Target, a TOBE domain-containing protein from Marinilabiliaceae: MNKIPAKIINITTSGGIALVDLETGGCSLSALIVDAEELPVWLSPGADVLAVFKESELSIAVRLSGKISLRNRFPCKVTNINLGELLSVVELRFGSFTIHSAITTRSVKSLELEIGTEVTALIKANEISLIKQTESGKRKAENGKRKTESGKRKAESGKRKTESGKRKAEDGRKGGRVTR

Starting binder, a 125-residue nanobody: QVQLVESGGGSVQAGGSLRLSCAASGYTSSINRVGWFRQAPGKEREGVAALNADDGDTYYADSVKGRFTVSLDNAKNTVYLQMNSLKPEDTALYYCAAGKYSGTATIIEEFYDYWGQGTQVTVSA

The site spanned strands and loops of the target, including E23 to S28, R63 to G66, R71 to K77, R93 to G95, and E118. Its positive charges, R73, K77 and R93, offered partners for acidic side chains, while P75 and F94 provided nonpolar surface. The nanobody approached mainly through its CDR3 loop, with help from CDR2. Numbering runs sequentially along each chain, without an antibody numbering scheme.

All structures and binding effects here were computed, and would need confirming by experiment.

## Design 1: Y101→K and E110→W

The binder carrying Y101→K and E110→W, both in CDR3, was predicted to grip the target less tightly than the starting sequence. Y101 had rested against the target's R63 and E118, and E110 had formed salt bridges with its K77 and R93. The variant could not be placed reliably. Tryptophan cannot replace those charge pairs, and lysine might be repelled by R63, but the two effects could not be separated. The starting sequence remained the working design.

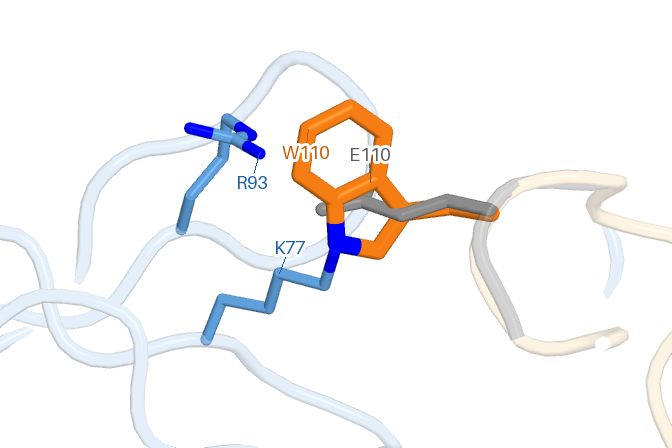
E110→W laid onto the earlier pose near K77 and R93, with the old side chain gray, the new one orange and target residues blue. Throughout, dashed lines are the polar contacts of just the one model drawn; only those that persist from model to model count as bonds in the text.

## Design 2: E110→G

With E110→G alone, predicted affinity fell relative to the working design. Glycine removed the side chain that had paired with the target's K77 and R93, and again no dependable pose emerged. This suggested that the negative charge helped anchor the loop, though glycine's flexibility may also have mattered.

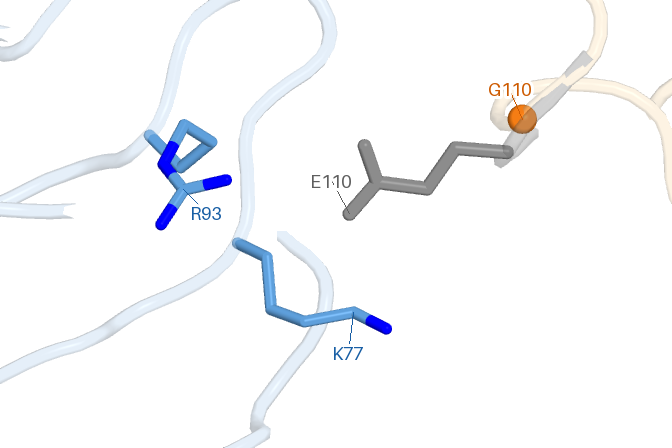
E110→G beside the target's K77 and R93.

## Design 3: Y101→F

One would expect the Y101→F variant to bind about as tightly as the working design. Phenylalanine lay against the target's R63 and E118 just as tyrosine had. The two differ only by a hydroxyl group, which therefore seemed dispensable here. The working design kept its tyrosine.

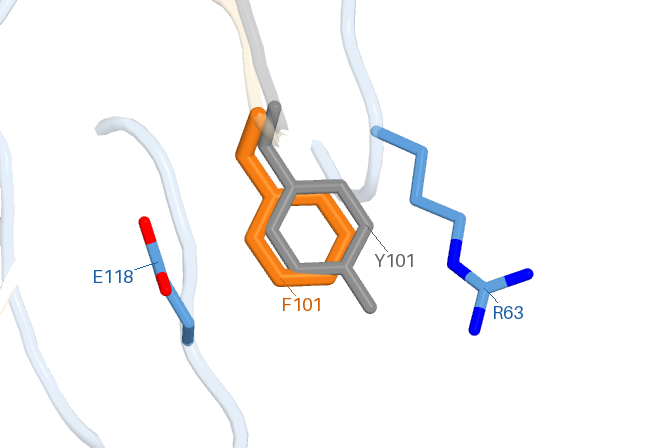
Y101→F with the target's R63 and E118.

## Design 4: T104→S

The T104→S form of the binder gripped the target more tightly in the prediction. In CDR3, T104 had leaned on the target's R73 and hydrogen-bonded to its backbone. Serine kept that bond, and in a shifted pose it also met C27 and paired backbone to backbone with R73. Serine is threonine without the methyl group, so the slimmer residue may have let the loop settle more comfortably. This became the working design.

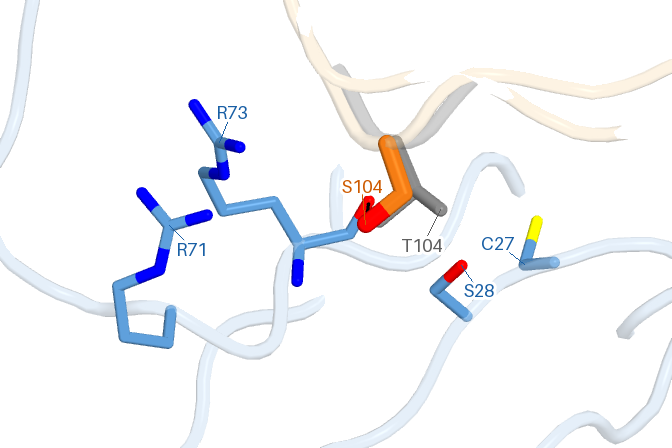
T104→S near the target's C27, S28, R71 and R73, with the old binder laid onto the new pose.

## Design 5: Y59→F

With Y59→F in CDR2, computed affinity roughly matched the working design's. Either ring covered the target's E23, G26 and C27. The binder's S104 lost touch with C27, at no evident cost. The hydroxyl at 59 appeared to add little, and the edit was not kept.

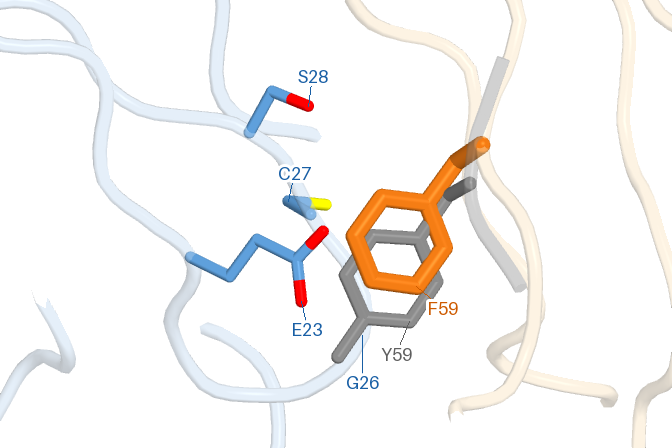
Y59→F alongside the target's E23, G26, C27 and S28.

## Design 6: N32→I and Y101→F

One would expect the variant with N32→I and Y101→F to bind far more weakly than the working design. N32, in CDR1, had only grazed the target's S65 and G66, while Y101 had lain against R63 and E118. No trustworthy pose was found for the variant. Since Y101→F had been harmless in the starting sequence, suspicion fell on the branched, nonpolar isoleucine, but N32→I was never tested alone.

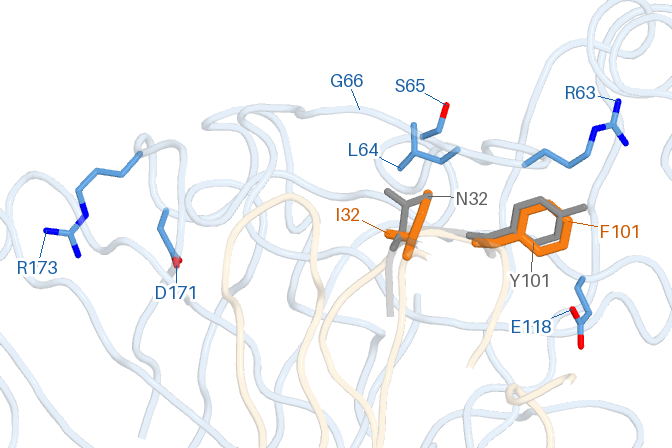
N32→I and Y101→F near the target's R63 to G66 and E118.

## Design 7: S104→T and T106→S

The form with S104→T and T106→S, both in CDR3, was modelled as holding the target less tightly. Threonine at 104 kept the bonds to the target's R73 backbone but gave up C27. Serine at 106 still bonded to the G26 backbone but no longer reached P75.

As the pose moved, the binder's A105 gained a backbone bond with the target's S28, while its D54, Y101 and S102 lost contact with G66, E118 and T120, respectively. Undoing the favorable edit at 104 plausibly contributed, though the pairing left the role of T106→S unclear.

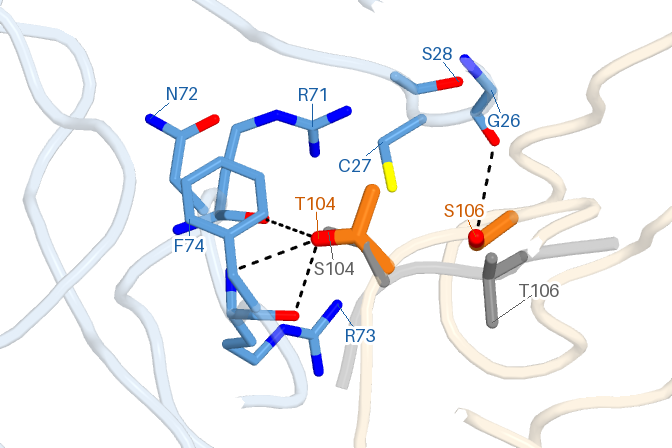
S104→T and T106→S near the target's G26 to S28 and R71 to F74.

## Design 8: E110→D

With E110→D, predicted affinity dropped below that of the working design. Glutamate had lain along the target's K77 and formed a salt bridge with R93. Aspartate has the same charge but is one carbon shorter, and in the shifted pose it merely brushed K77 and missed R93. A new hydrogen bond from the binder's Y59 to the target's E23 did not make up for it. In this setting, the charge apparently needed glutamate's reach.

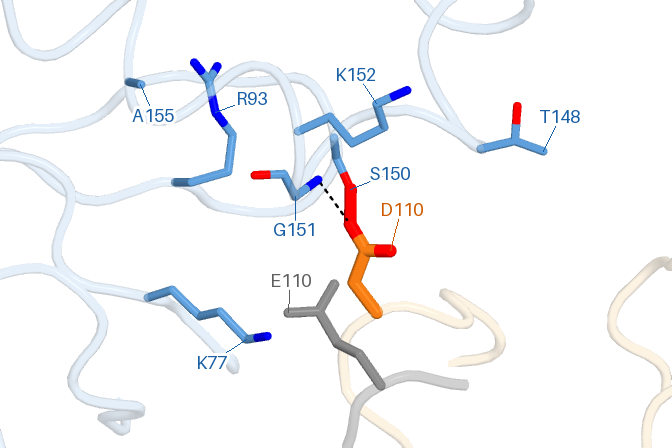
E110→D with nearby target residues, including K77 and R93.

## Design 9: E110→N

One would expect the E110→N variant to bind much more weakly than the working design. Asparagine is both shorter than glutamate and neutral, so it could not form the salt bridge with the target's R93, and the complex had no reliable pose. Its poorer showing than the similarly sized aspartate pointed to a role for the charge itself. The working design still carried only T104→S.

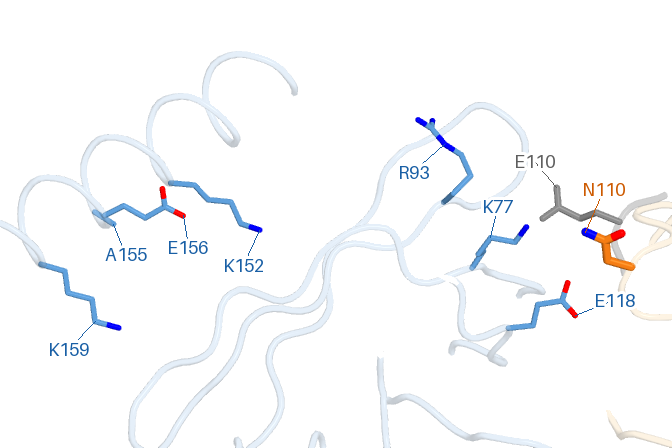
E110→N with nearby target residues, including K77, R93 and E118.

## Design 10: F111→G

The F111→G form was predicted to grip the target more tightly. This CDR3 phenylalanine had covered the target's P75, C76, K77 and E118, whereas glycine hardly reached P75.

The binder repositioned. Its Y59 gained a hydrogen bond to the target's G26 backbone, Y101 traded E118 for L64, and S102 exchanged a bond to T120 for one to R73. Its D54 came away from G66. Despite all its contacts, the bulky ring may have been holding the loop out of a better arrangement. F111→G joined the working design.

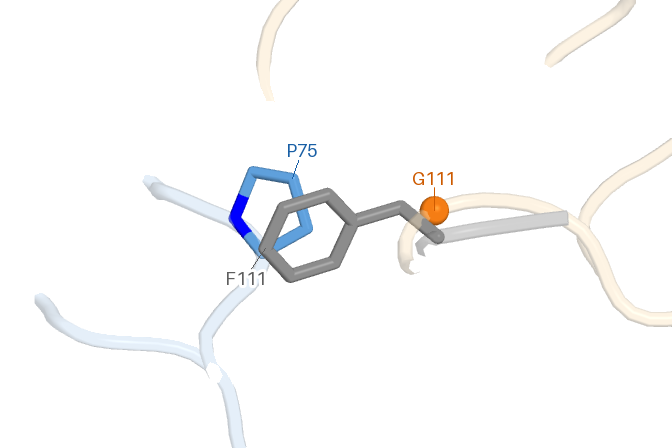
F111→G beside the target's P75, with the old binder laid onto the new pose.

## Design 11: Y59→F

With Y59→F on this new background, computed affinity was about level with the working design. The binder's tyrosine now had a hydrogen bond to the target's G26 backbone, which phenylalanine could not make. The pose shifted, but the ring still sat over E23, G26 and C27. The hydroxyl seemed optional even when it had a partner, and the edit was again left out.

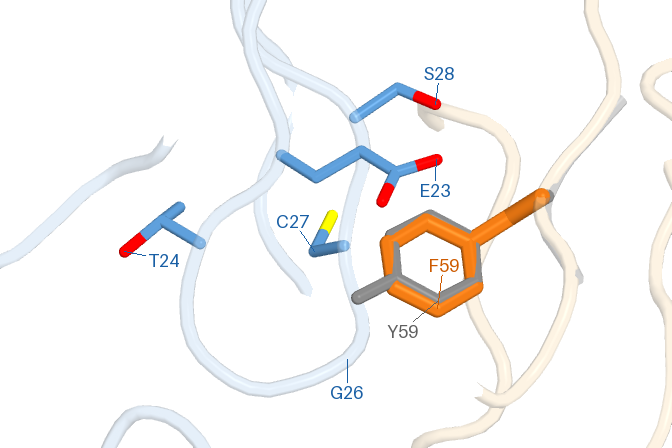
Y59→F near the target's E23, T24 and G26 to S28.

## Design 12: T106→S and E110→D

One would expect the variant with T106→S and E110→D to bind more tightly than the working design. Since F111→G, the binder's E110 had only skimmed the target's P75, K77 and E118. In another shift of pose, D110 restored the salt bridge with R93. S106 let go of P75 but kept the G26 hydrogen bond and the contact with C27, and the binder's A105 gained a bond to the target's S28.

Both edits had appeared in weaker designs while F111 was present, so their value seemed to depend on the surrounding loop. Neither could be credited alone, and both entered the working design.

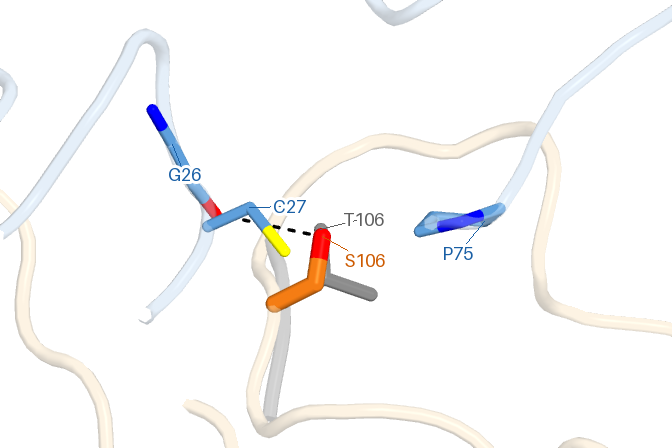
T106→S near the target's G26, C27 and P75, with the old binder laid onto the new pose.

## Design 13: I108→H

The I108→H form had a far looser predicted grip on the target. In CDR3, I108 had nestled among the target's G26, P75, F94 and G95, and histidine retained only G95. The pose moved, bringing the binder's S106 against P75 but breaking the bond from A105 to S28. A flat, polar ring was probably a poor substitute for isoleucine on this largely nonpolar patch.

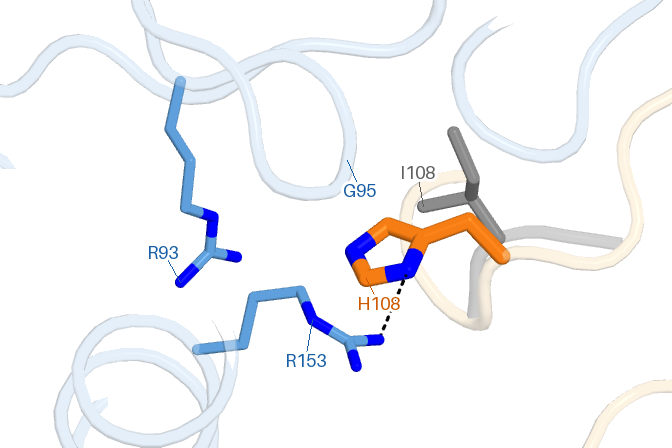
I108→H near target residues including R93 and G95, with the old binder laid onto the new pose.

## Design 14: Y101→P

With Y101→P, predicted affinity fell sharply relative to the working design. Tyrosine had rested on the target's R63 and L64, and the proline variant could not be positioned with confidence. Proline removes the aromatic ring that phenylalanine had preserved, and it also constrains the backbone. Either change could have unsettled this part of CDR3.

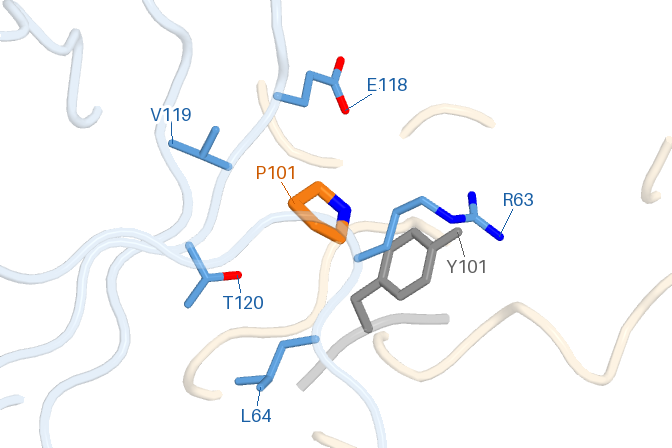
Y101→P near the target's R63, L64 and E118 to T120.

## Design 15: D110→S

One would expect the D110→S variant to bind more weakly than the working design. Neutral serine lost the salt bridge to the target's R93 and made only glancing contact with P75 and E118. As with glycine and asparagine earlier, removing the charge at 110 appeared costly, so aspartate stayed.

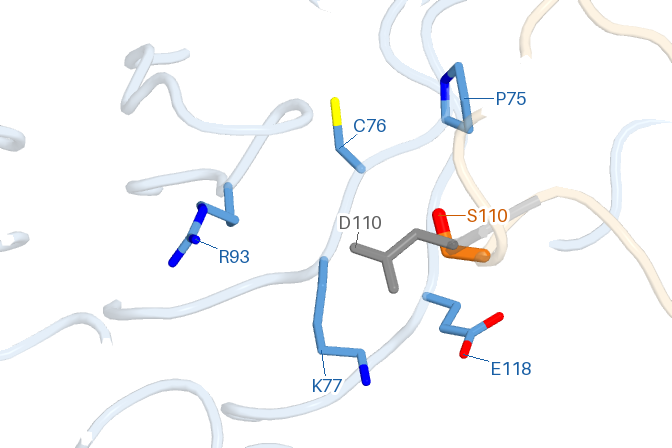
D110→S near the target's P75 to K77, R93 and E118.

## Design 16: D54→E

The D54→E form was computed to hold the target about as tightly as the working design. D54, in CDR2, had no consistent partner. In a shifted pose, the longer glutamate touched the target's K67 and formed a salt bridge with R73. The contacts did not explain why this brought no gain, though an exposed charge pair must compete with water. The edit was not adopted.

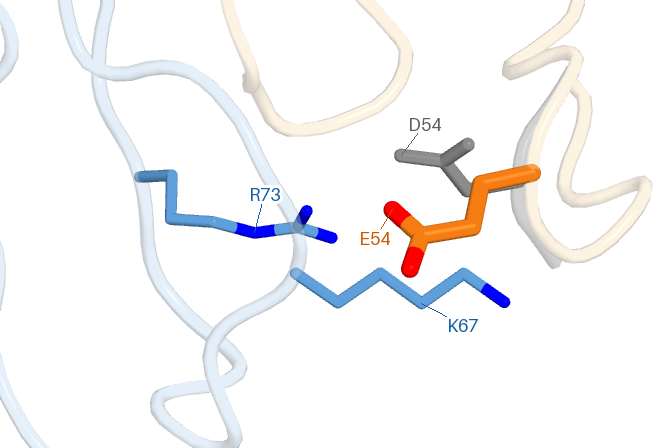
D54→E with the target's K67 and R73, with the old binder laid onto the new pose.

## Design 17: S104→T

With S104→T alone, predicted affinity decreased relative to the working design. Threonine kept serine's bonds to the target's R71 and R73 backbone and added contact with C27 and S28. The binder's Y59 also reached S28, but A105 lost its hydrogen bond there. That bond had coexisted with T104 in design 7, so its loss could not be a general explanation. Still, the result agreed with design 4 in favoring the smaller serine.

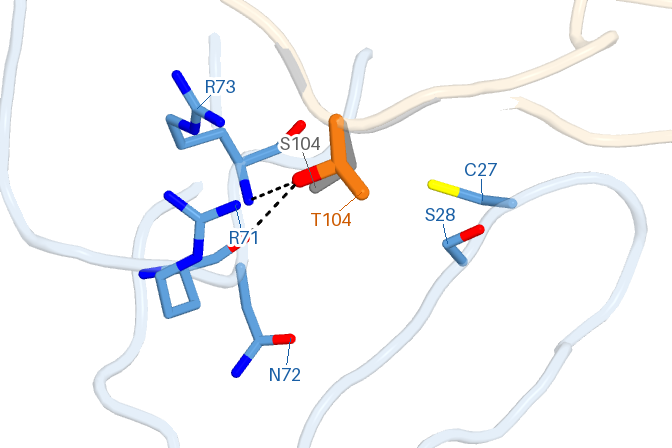
S104→T near the target's C27, S28 and R71 to R73.

## Design 18: R33→G and D113→Q

One would expect the variant with R33→G and D113→Q to bind far more weakly than the working design. In CDR3, glutamine replaced a potentially repulsive approach to the target's E118 with a hydrogen bond. In CDR1, glycine gave up only a faint contact with P75. Yet elsewhere the binder lost the Y59 bond to G26, the Y101 contact with L64 and the S102 bond to R73. R33 may have supported the binder's loops, or D113 may have had an unseen role; the pair did not reveal which.

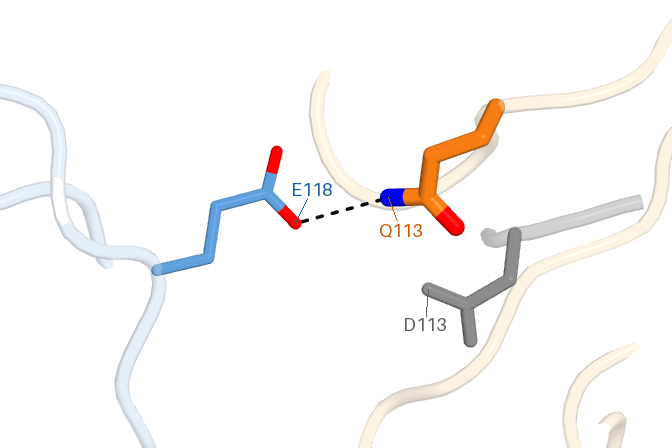
D113→Q beside the target's E118.

## What the target wants

The best binder was design 12, which carried T104→S, T106→S, E110→D and F111→G. It had a confidently modelled interface and was predicted to bind far more tightly than the start.

Final sequence: QVQLVESGGGSVQAGGSLRLSCAASGYTSSINRVGWFRQAPGKEREGVAALNADDGDTYYADSVKGRFTVSLDNAKNTVYLQMNSLKPEDTALYYCAAGKYSGSASIIEDGYDYWGQGTQVTVSA

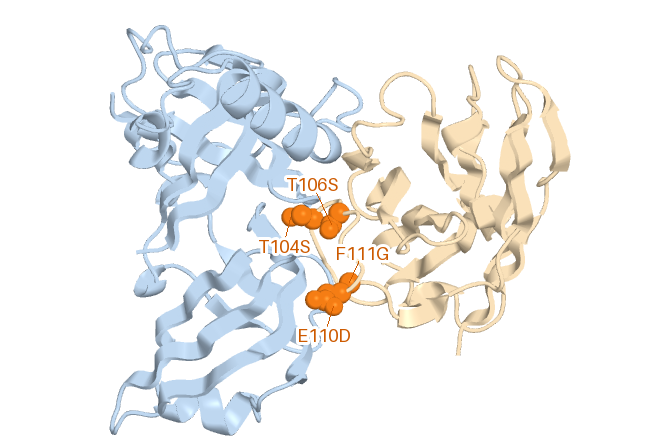
The final complex, with the target pale blue, the binder pale orange and the side chains that differ from the start as orange spheres.

The predictions favored a CDR3 that lay close to the target's backbone. The binder's S102 bonded with L64, S104 with R71 and R73, A105 with S28, and S106 and I107 with G26. Serine suited 104 better than threonine, and glycine suited 111 better than phenylalanine. Serine at 106 was supported only together with D110.

Around that stretch, the models favored nonpolar isoleucine at 108 against the target's P75 and F94, an aromatic ring at 101 against R63, and an acid at 110 able to reach R93. Glutamate served at 110 while F111 was present, and aspartate worked alongside G111 and S106. In CDR2, either tyrosine or phenylalanine fitted at 59. D55 and D57 paired with the target's R71, and D55 also with R73, though neither was tested by an edit.

The predictions argued against a neutral residue at 110, histidine at 108, proline at 101, and the pairs N32→I with Y101→F and R33→G with D113→Q. Extra contacts alone were no guarantee of tighter predicted binding: this site seemed to reward a slim, well-seated loop held by a few suitable side chains.